Fitting a minibinder to a PLAT domain-containing protein

This site on a bacterial PLAT domain-containing protein poses a mixed chemical problem: a partner must cover hydrophobic side chains, pair with backbone groups and accommodate nearby charges. Our 71-residue binder brings three helices and a terminal strand. All structures and binding outcomes here are computed, with no measurements behind them.

The target sequence is MTTYNVTVEELRNIVTTSAATPDKVYVKILATAGGQQGGLLTGSTEPNAATGAEGNWYIWQMGSGEARLFGPKASGAWPAEYIPLTGADRHIHTQGSAATTWTVTHGLGGYPSVTVVDSTDTVVIGGVQYDSETQVTLTFSAAFSGSAYLT

The starting binder is SKTWSLKEEKEAFEEFIKKAEEGKPMEAMSEFSKEVMNANLSKKRKRFLIILMVVFMLQKQNGFKVILYIF

Predicted starting complex, target first:
Amino acid sequence: MTTYNVTVEELRNIVTTSAATPDKVYVKILATAGGQQGGLLTGSTEPNAATGAEGNWYIWQMGSGEARLFGPKASGAWPAEYIPLTGADRHIHTQGSAATTWTVTHGLGGYPSVTVVDSTDTVVIGGVQYDSETQVTLTFSAAFSGSAYLT
Amino acid sequence: SKTWSLKEEKEAFEEFIKKAEEGKPMEAMSEFSKEVMNANLSKKRKRFLIILMVVFMLQKQNGFKVILYIF
């Protein structure tokens, strides 16, 4: 994972040095001013037919911290399909092989809450170590298979 | 559809930046996004380039602080 506190020059370099397409790209917006910068709008509500103008792009910044990019507005409508800018959705890890240590690479770009269940969907309590904004290590007193739900 | 090399991606993004800084940001976004969507690139690569366009525009707004995560 590479994190940028981006400048124009870093953005130029990212295009020229990124020969491989990144698996995931997320944008964290730390301050909200609302408004318009050229053809890019931001707002706190879902865009509708009255939002913006033809050719605009719109970021819906939700109270949850989730952000969705819509656009371009065409023929008086916003596309239903959007680009998620945050990794704040959910990650489900499936541990098919029983283990006392589960390494979960989740890619959410943060420190999610973790719920672990065994193969009968019963909650199991274990250790959670936040290795980075994209990985946690789960540890247990006995080996088992199951799932982890990260939010 | 148009096959883009990394050189052509760089040139298109540079032209986007140039036009946006020359006071035509809406035209710059429209032209760049249209070219990207029409290019013979993977869906992930198109998304990546569109996100970079948006990050550039956000960075130019006062009051926004933006962090880009690349995996």

Each step mutates the baseline, the best binder so far, and is judged against it.

1. How would Met29Thr + Gln59Val change engagement? Met29, in helix 2, lies against target Gly39, Leu40 and Trp57; Gln59, in helix 3, hydrogen-bonds to the backbone of target Val6. Result: predicted engagement is about unchanged, and the baseline stays. Thr29 hydrogen-bonds to target Gly38's backbone, while Val59 only grazes Val6. Gains and losses may cancel.

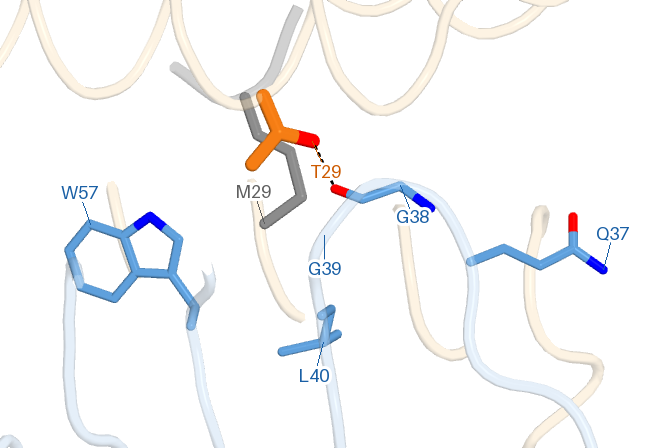
Met29Thr near target Gly38, Leu40 and Trp57, with the old side chain gray, the new one orange and target residues blue. In every panel, a dashed line is a polar contact in that particular model; the discussion ignores those that don't recur across predictions.

2. Does Ile17Val + Leu58Gln gain or lose affinity? Ile17, in helix 1, touches target Val8 and Arg12; Leu58, in helix 3, nestles among target Ile29, Leu40 and Ile59. Result: it loses predicted affinity. Val17 hardly reaches Arg12, and Gln58 gives up Ile29 while hydrogen-bonding to target Thr42. That bond may not repay placing an amide among hydrocarbons.

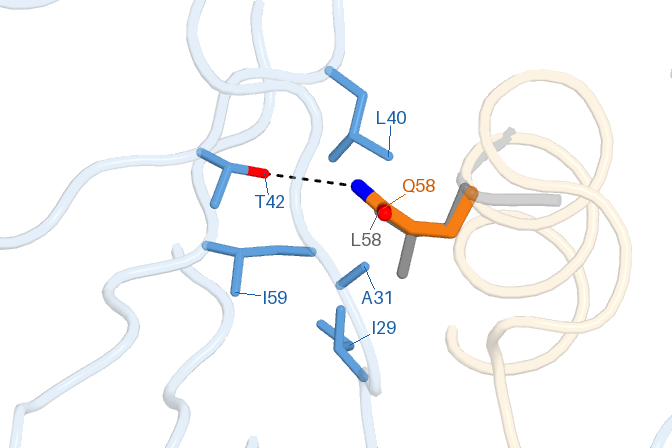
Leu58Gln near target Ile29, Leu40, Thr42 and Ile59.

3. Which way does Met26Glu + Lys43Arg shift affinity? Met26, in helix 2, touches target Gly39; Lys43, in helix 3, has no lasting contact. Result: upward in the prediction, and both mutations enter the baseline. Glu26 covers target Gly38 and Gly39, while Arg43 and the binder's Arg47 form salt bridges with target Glu81. The added charge pairing may help, though neither mutation is tested alone.

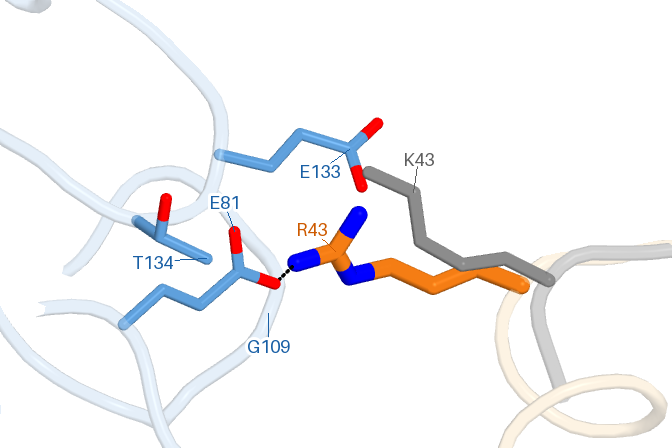
Lys43Arg near target Glu81, Glu133 and Thr134.

4. Does Arg43Gln + Lys65Met improve binding? Arg43 pairs with target Glu81; Lys65, on the strand, rests on target Leu30 and bonds to its backbone. Result: no, it is predicted to be roughly neutral, so the baseline stands. Met65 keeps both contacts, but the Glu81 salt bridges disappear. They seem dispensable in this setting.

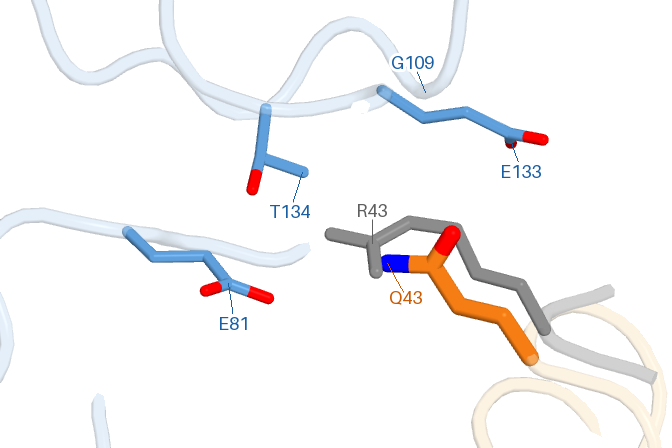
Arg43Gln near target Glu81, Glu133 and Thr134.

5. Weaker or stronger with Leu52Phe + Phe71Asn? Leu52, in helix 3, touches target Ile14. Phe71 ends the strand against target Met1, Lys24 and Tyr26, with backbone bonds to Asp23 and Lys24. Result: neither, by computation, and neither mutation is kept. Phe52 adds target Leu11 and Val15, while Asn71 retains only the backbone bonds. Packing gained at one spot may offset packing lost at the other.

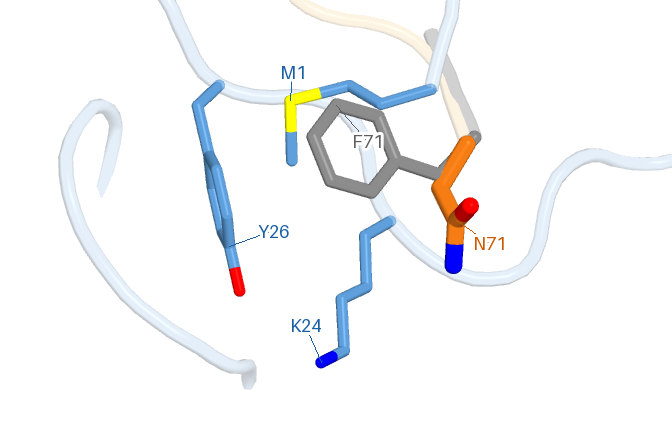
Phe71Asn near target Met1, Lys24 and Tyr26.

6. Is Leu6Asn + Gln59Glu an upgrade or a downgrade? Leu6, in helix 1, touches target Ala19; Gln59 contacts target Val6 and bonds to its backbone. Result: a predicted upgrade, and both are carried forward. Asn6 only brushes the target and Glu59 loses the hydrogen bond, although Arg43 now bonds to target His106's backbone. The contacts at the mutated positions do not explain the gain.

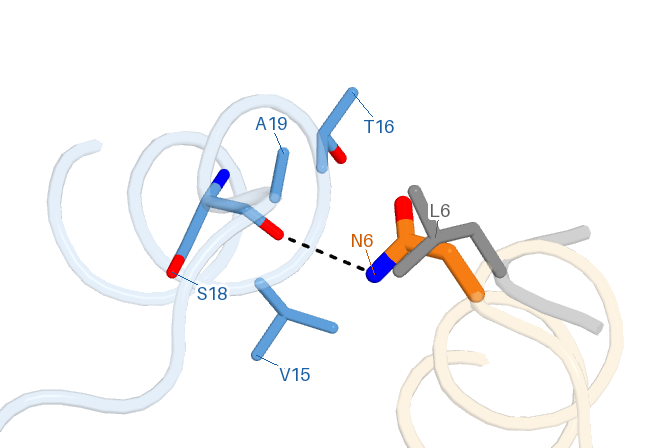
Leu6Asn near target Val15, Thr16, Ser18 and Ala19.

7. What would Met57Ile + Ile67Glu do to engagement? Met57, in helix 3, touches target Gly38; Ile67, on the strand, pairs with target Lys28's backbone and leans on Leu30. Result: modelled engagement stays about level, and the baseline holds. Ile57 shifts to target Leu40, and Glu67 preserves both contacts. Strand pairing uses the main chain, which probably explains that tolerance.

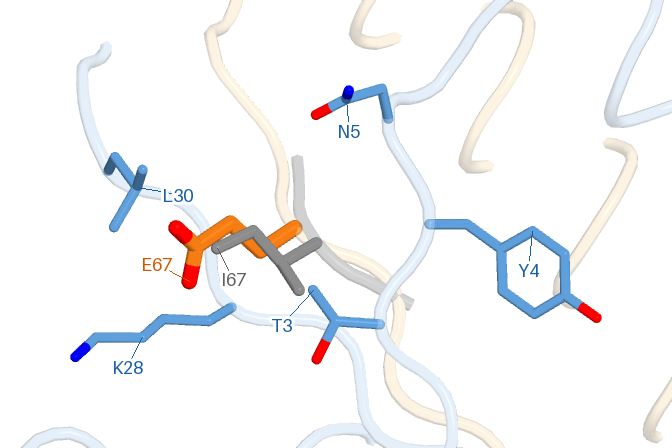
Ile67Glu near target Lys28 and Leu30.

8. Is affinity gained or lost with Ile51Thr + Lys60Arg? Both sit in helix 3, where Ile51 fits against target Val25, Ile83 and Leu85 and Lys60 has no stable partner. Result: predicted affinity is lost. Thr51 barely reaches those residues, Arg60 finds no partner, and Arg43 loses several hydrogen bonds. A smaller, polar side chain probably serves this hydrophobic patch poorly.

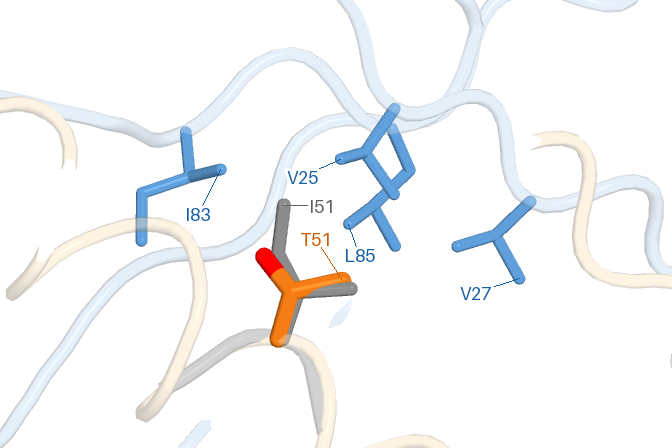
Ile51Thr near target Val25, Val27, Ile83 and Leu85.

9. In which direction does Phe13Tyr + Arg47Glu + Met57Leu move affinity? Phe13, in helix 1, covers target Leu11 and Val15. Arg47, in helix 3, touches target Ile83 and pairs with Asp89; Met57 meets target Gly38. Result: sharply downward in the prediction. Tyr13 keeps its contacts and Leu57 moves to target Leu40, but both Glu47 and Arg43 lack the Asp89 salt bridge. Reversing a charge beside an acidic surface is a plausible cause.

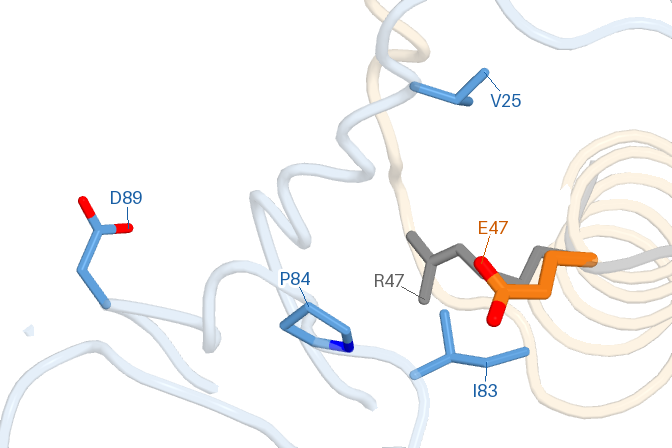
Arg47Glu near target Ile83 and Asp89.

10. Does Ile17Asp + Met29Asn help binding? Ile17 lies along target Arg12, and Met29 covers target Leu40 and Trp57. Result: no, predicted binding is far worse. Asp17 forms a salt bridge with Arg12 and Asn29 bonds to target Gly38's backbone, but the packing goes. Thr29 made a similar exchange harmlessly in step 1, so suspicion leans toward Asp17, without proof.

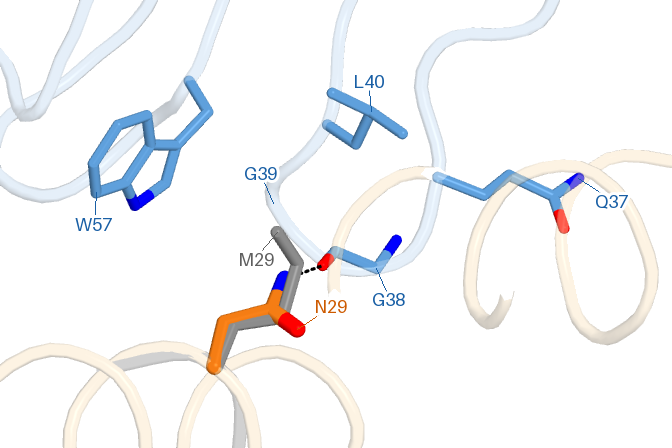
Met29Asn near target Gly38, Leu40 and Trp57.

11. Weaker or stronger with Glu14Ala + Ile17Leu + Arg43Asp? Glu14, in helix 1, pairs with target Arg12, which Ile17 also touches. Arg43 now bridges to target Glu81 and Asp89 and hydrogen-bonds to Arg90, His91 and His106. Result: weaker, as modelled. Leu17 still meets Arg12, but Ala14 and Asp43 have no regular partners. Losing charge pairs at two sites probably costs binding.

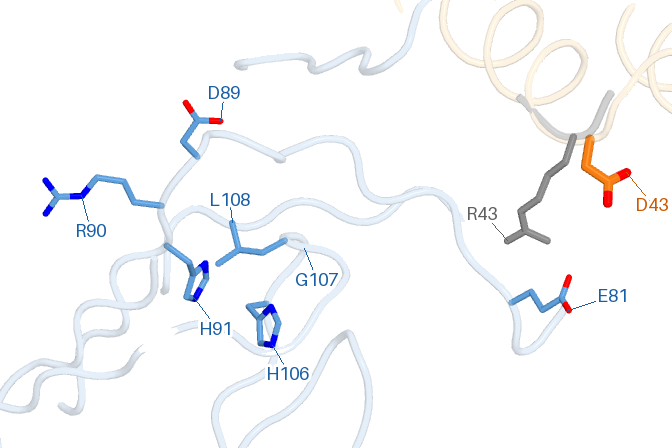
Arg43Asp near target Glu81, Asp89, Arg90, His91 and His106.

12. Upgrade or downgrade: Glu9Asp + Tyr69Val? Glu9, in helix 1, skims target Val15. Tyr69, on the strand, touches target Met1, Thr3, Tyr26 and Lys28 and pairs with Tyr26's backbone. Result: a predicted sideways move, leaving the baseline in place. Asp9 remains peripheral; Val69 keeps Met1 and the backbone pairing. The ring appears optional.

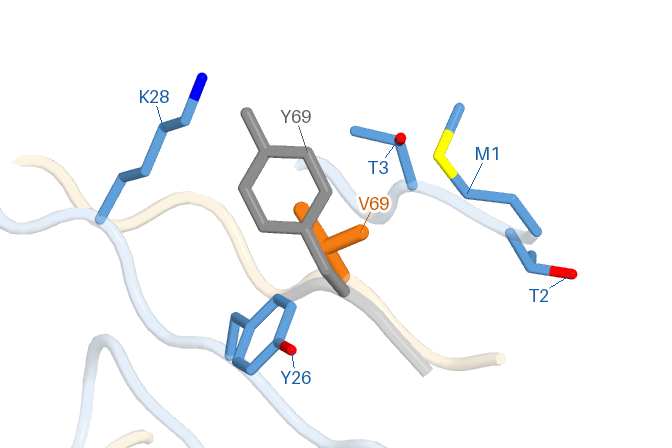
Tyr69Val near target Met1, Thr3, Tyr26 and Lys28.

13. How would Arg43Lys + Phe64Tyr + Leu68Ala affect engagement? Arg43 holds its polar network, and Phe64, in the loop before the strand, touches target Ile29 and Ala31. Strand residue Leu68 meets target Val25 and pairs with Tyr4's backbone. Result: computed engagement weakens. Lys43 loses the network, Tyr64 bonds to target Gly35's backbone, and Ala68 shifts its pairing to target Val6. Lysine's more limited hydrogen bonding or alanine's small size could be responsible.

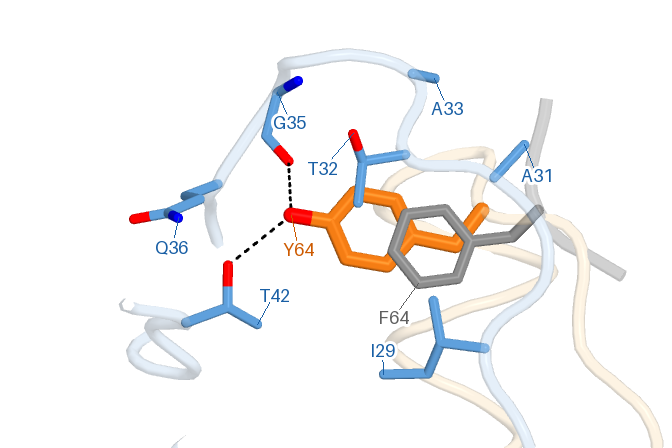
Phe64Tyr near target Ile29, Ala31, Ala33 and Gly35.

14. Does Glu26Gln + Leu68Phe gain or lose affinity? Glu26 rests on target Gly38, and Leu68 on target Val25. Result: neither; predicted affinity is much the same, and the baseline stays. Gln26 keeps its contact, suggesting the charge is unnecessary. Phe68 retains the backbone pairing and reaches target Tyr4, Ile14 and Val27, so there seems to be room for a ring.

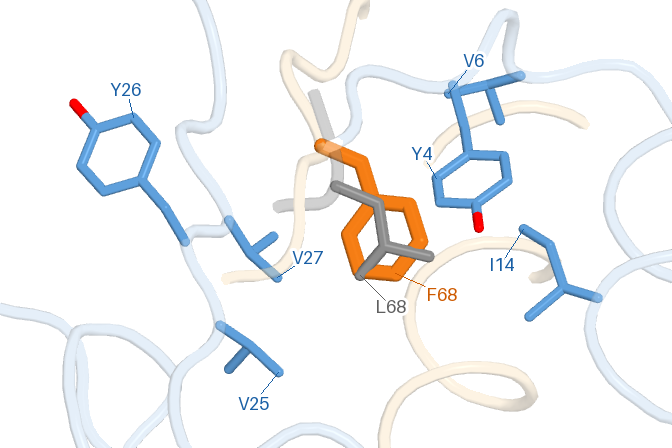
Leu68Phe near target Tyr4, Ile14, Val25 and Val27.

15. Which way does Glu14Asp + Phe48Ser + Leu58Tyr push affinity? Glu14 pairs with target Arg12. Phe48, in helix 3, sits against target Ile14, Pro22 and Val25, and Leu58 against target Ile29, Leu40 and Ile59. Result: steeply downward, by prediction. Asp14 keeps the salt bridge, Ser48 offers only a hydrogen bond to Pro22's backbone, and Tyr58 trades Ile59 for Thr42. Disturbing two hydrophobic clusters probably explains the drop.

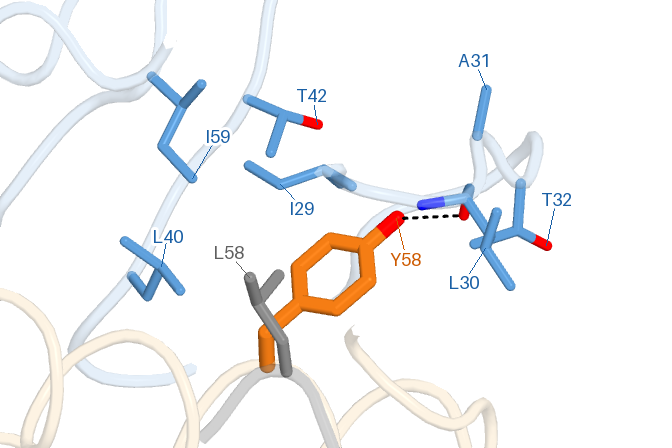
Leu58Tyr near target Ile29, Leu40, Thr42 and Ile59.

16. Does Pro25Arg + Phe48Pro improve binding? Pro25, in helix 2, touches target Gly38; Phe48 occupies its hydrophobic cluster. Result: no, modelled binding is much worse. Arg25 makes no lasting contact, and Pro48 keeps only target Val25. As with serine, the missing ring is a likely cause, and proline may also distort the helix.

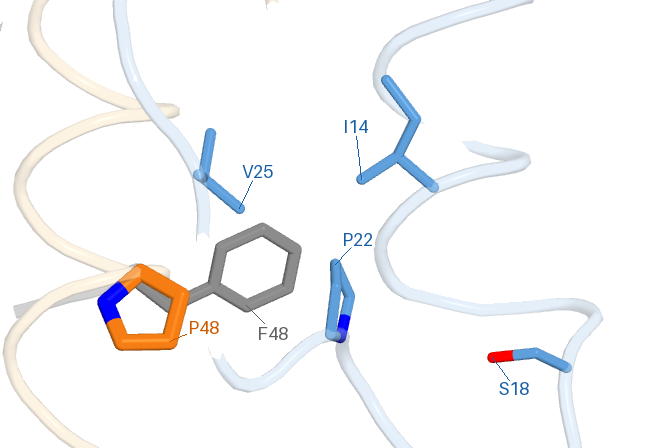
Phe48Pro near target Ile14, Pro22 and Val25.

17. Weaker or stronger with Gln61Val + Ile67Glu + Phe71Asn? Gln61, in helix 3, touches target Gln37, Ile67 target Leu30, and Phe71 target Met1, Lys24 and Tyr26. Result: stronger in the prediction, and all three join the baseline. Val61 loses contact, Glu67 keeps its contacts, and Asn71 adds hydrogen bonds to target Thr3 and Tyr26. Those bonds may help, but Glu67 and Asn71 each appeared in a neutral step, so credit belongs to the combination.

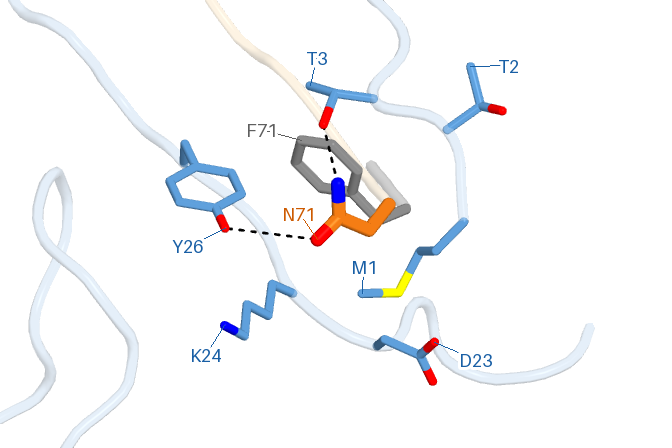
Phe71Asn near target Met1, Thr3, Lys24 and Tyr26.

18. Is Glu9Ala + Val55Ile an upgrade or a downgrade? Glu9 skims target Val15; Val55, in helix 3, fits against target Val8 and Val27. Result: a predicted downgrade. Ala9 stays peripheral, while Ile55 touches target Val6, Leu11 and Val27 but loses Val8. The extra carbon may disturb a close fit, though the contacts leave the cause open.

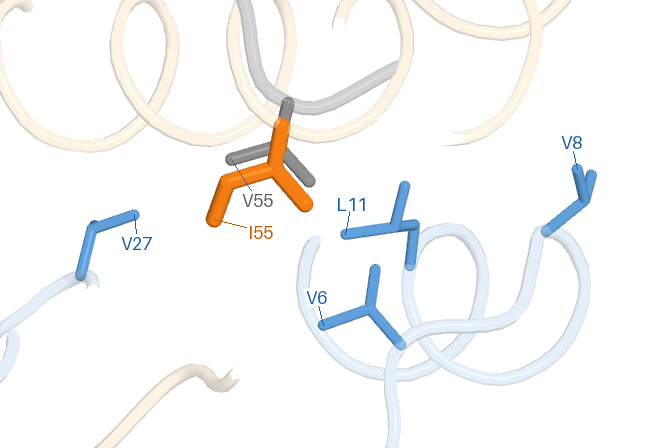
Val55Ile near target Val6, Val8, Leu11 and Val27.

19. How would Glu9Ile + Glu59Val + Asn71Phe change engagement? The binder's Glu9 skims target Val15, Glu59 touches target Val8 near the like-charged target Glu9, and Asn71 bonds to target Thr3 and Tyr26. Result: predicted engagement weakens. Ile9 and Val59 scarcely touch the target, and Phe71 keeps the backbone pairing but loses the side-chain hydrogen bonds. Those losses may outweigh any relief of repulsion.

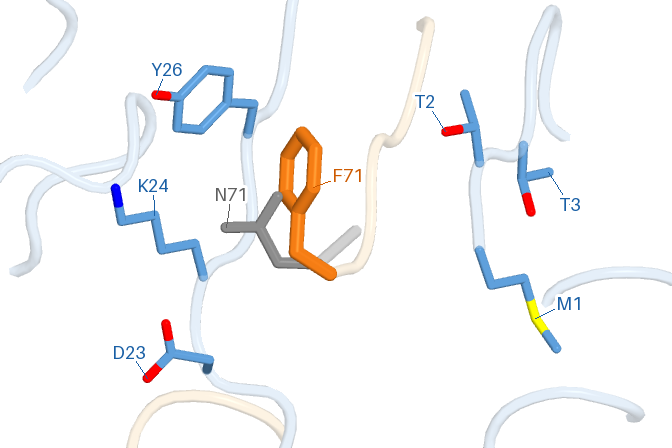
Asn71Phe near target Thr3, Lys24 and Tyr26.

The best design comes from step 17 and carries Leu6Asn + Met26Glu + Lys43Arg + Gln59Glu + Gln61Val + Ile67Glu + Phe71Asn. It is predicted to bind far better than the start, with a confidently modelled interface.

Its sequence is SKTWSNKEEKEAFEEFIKKAEEGKPEEAMSEFSKEVMNANLSRKRKRFLIILMVVFMLEKVNGFKVELYIN

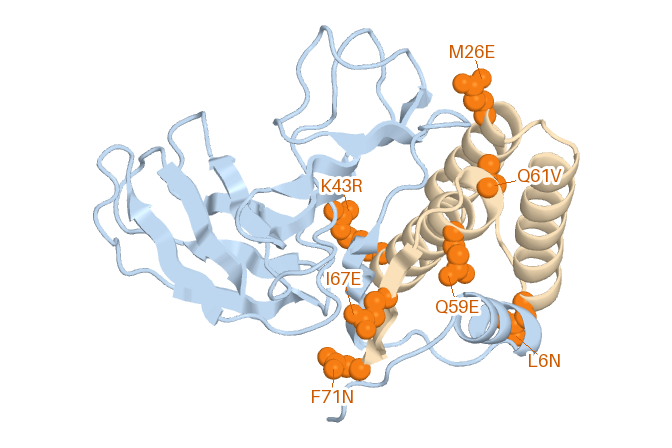
The final complex, with the target pale blue, the binder pale orange and side chains that differ from the start as orange spheres.

What does this target want? Since mutations always come in groups, each preference is an inference. The predictions favor a hydrophobic face on helix 3: Phe48 against target Ile14, Pro22 and Val25, Ile51 against target Val25 and Ile83, a compact Val55 against target Val8 and Val27, and Leu58 among target Ile29, Leu40 and Ile59.

They also favor a strand that pairs with the target's backbone from binder position 65 to 71. Side chains at 65, 67 and 69 can vary, 68 accepts leucine or phenylalanine, and Asn71 can supply hydrogen bonds. Around the edges, the favored designs keep Arg43 and Arg47 toward the acidic surface of target Glu81 and Asp89, and Glu14 and Ile17 beside target Arg12.

The predictions argue against acids at binder positions 43 and 47, proline within helix 3, and trading the hydrophobic packing at 48, 51 or 58 for polar groups, even when a new hydrogen bond forms.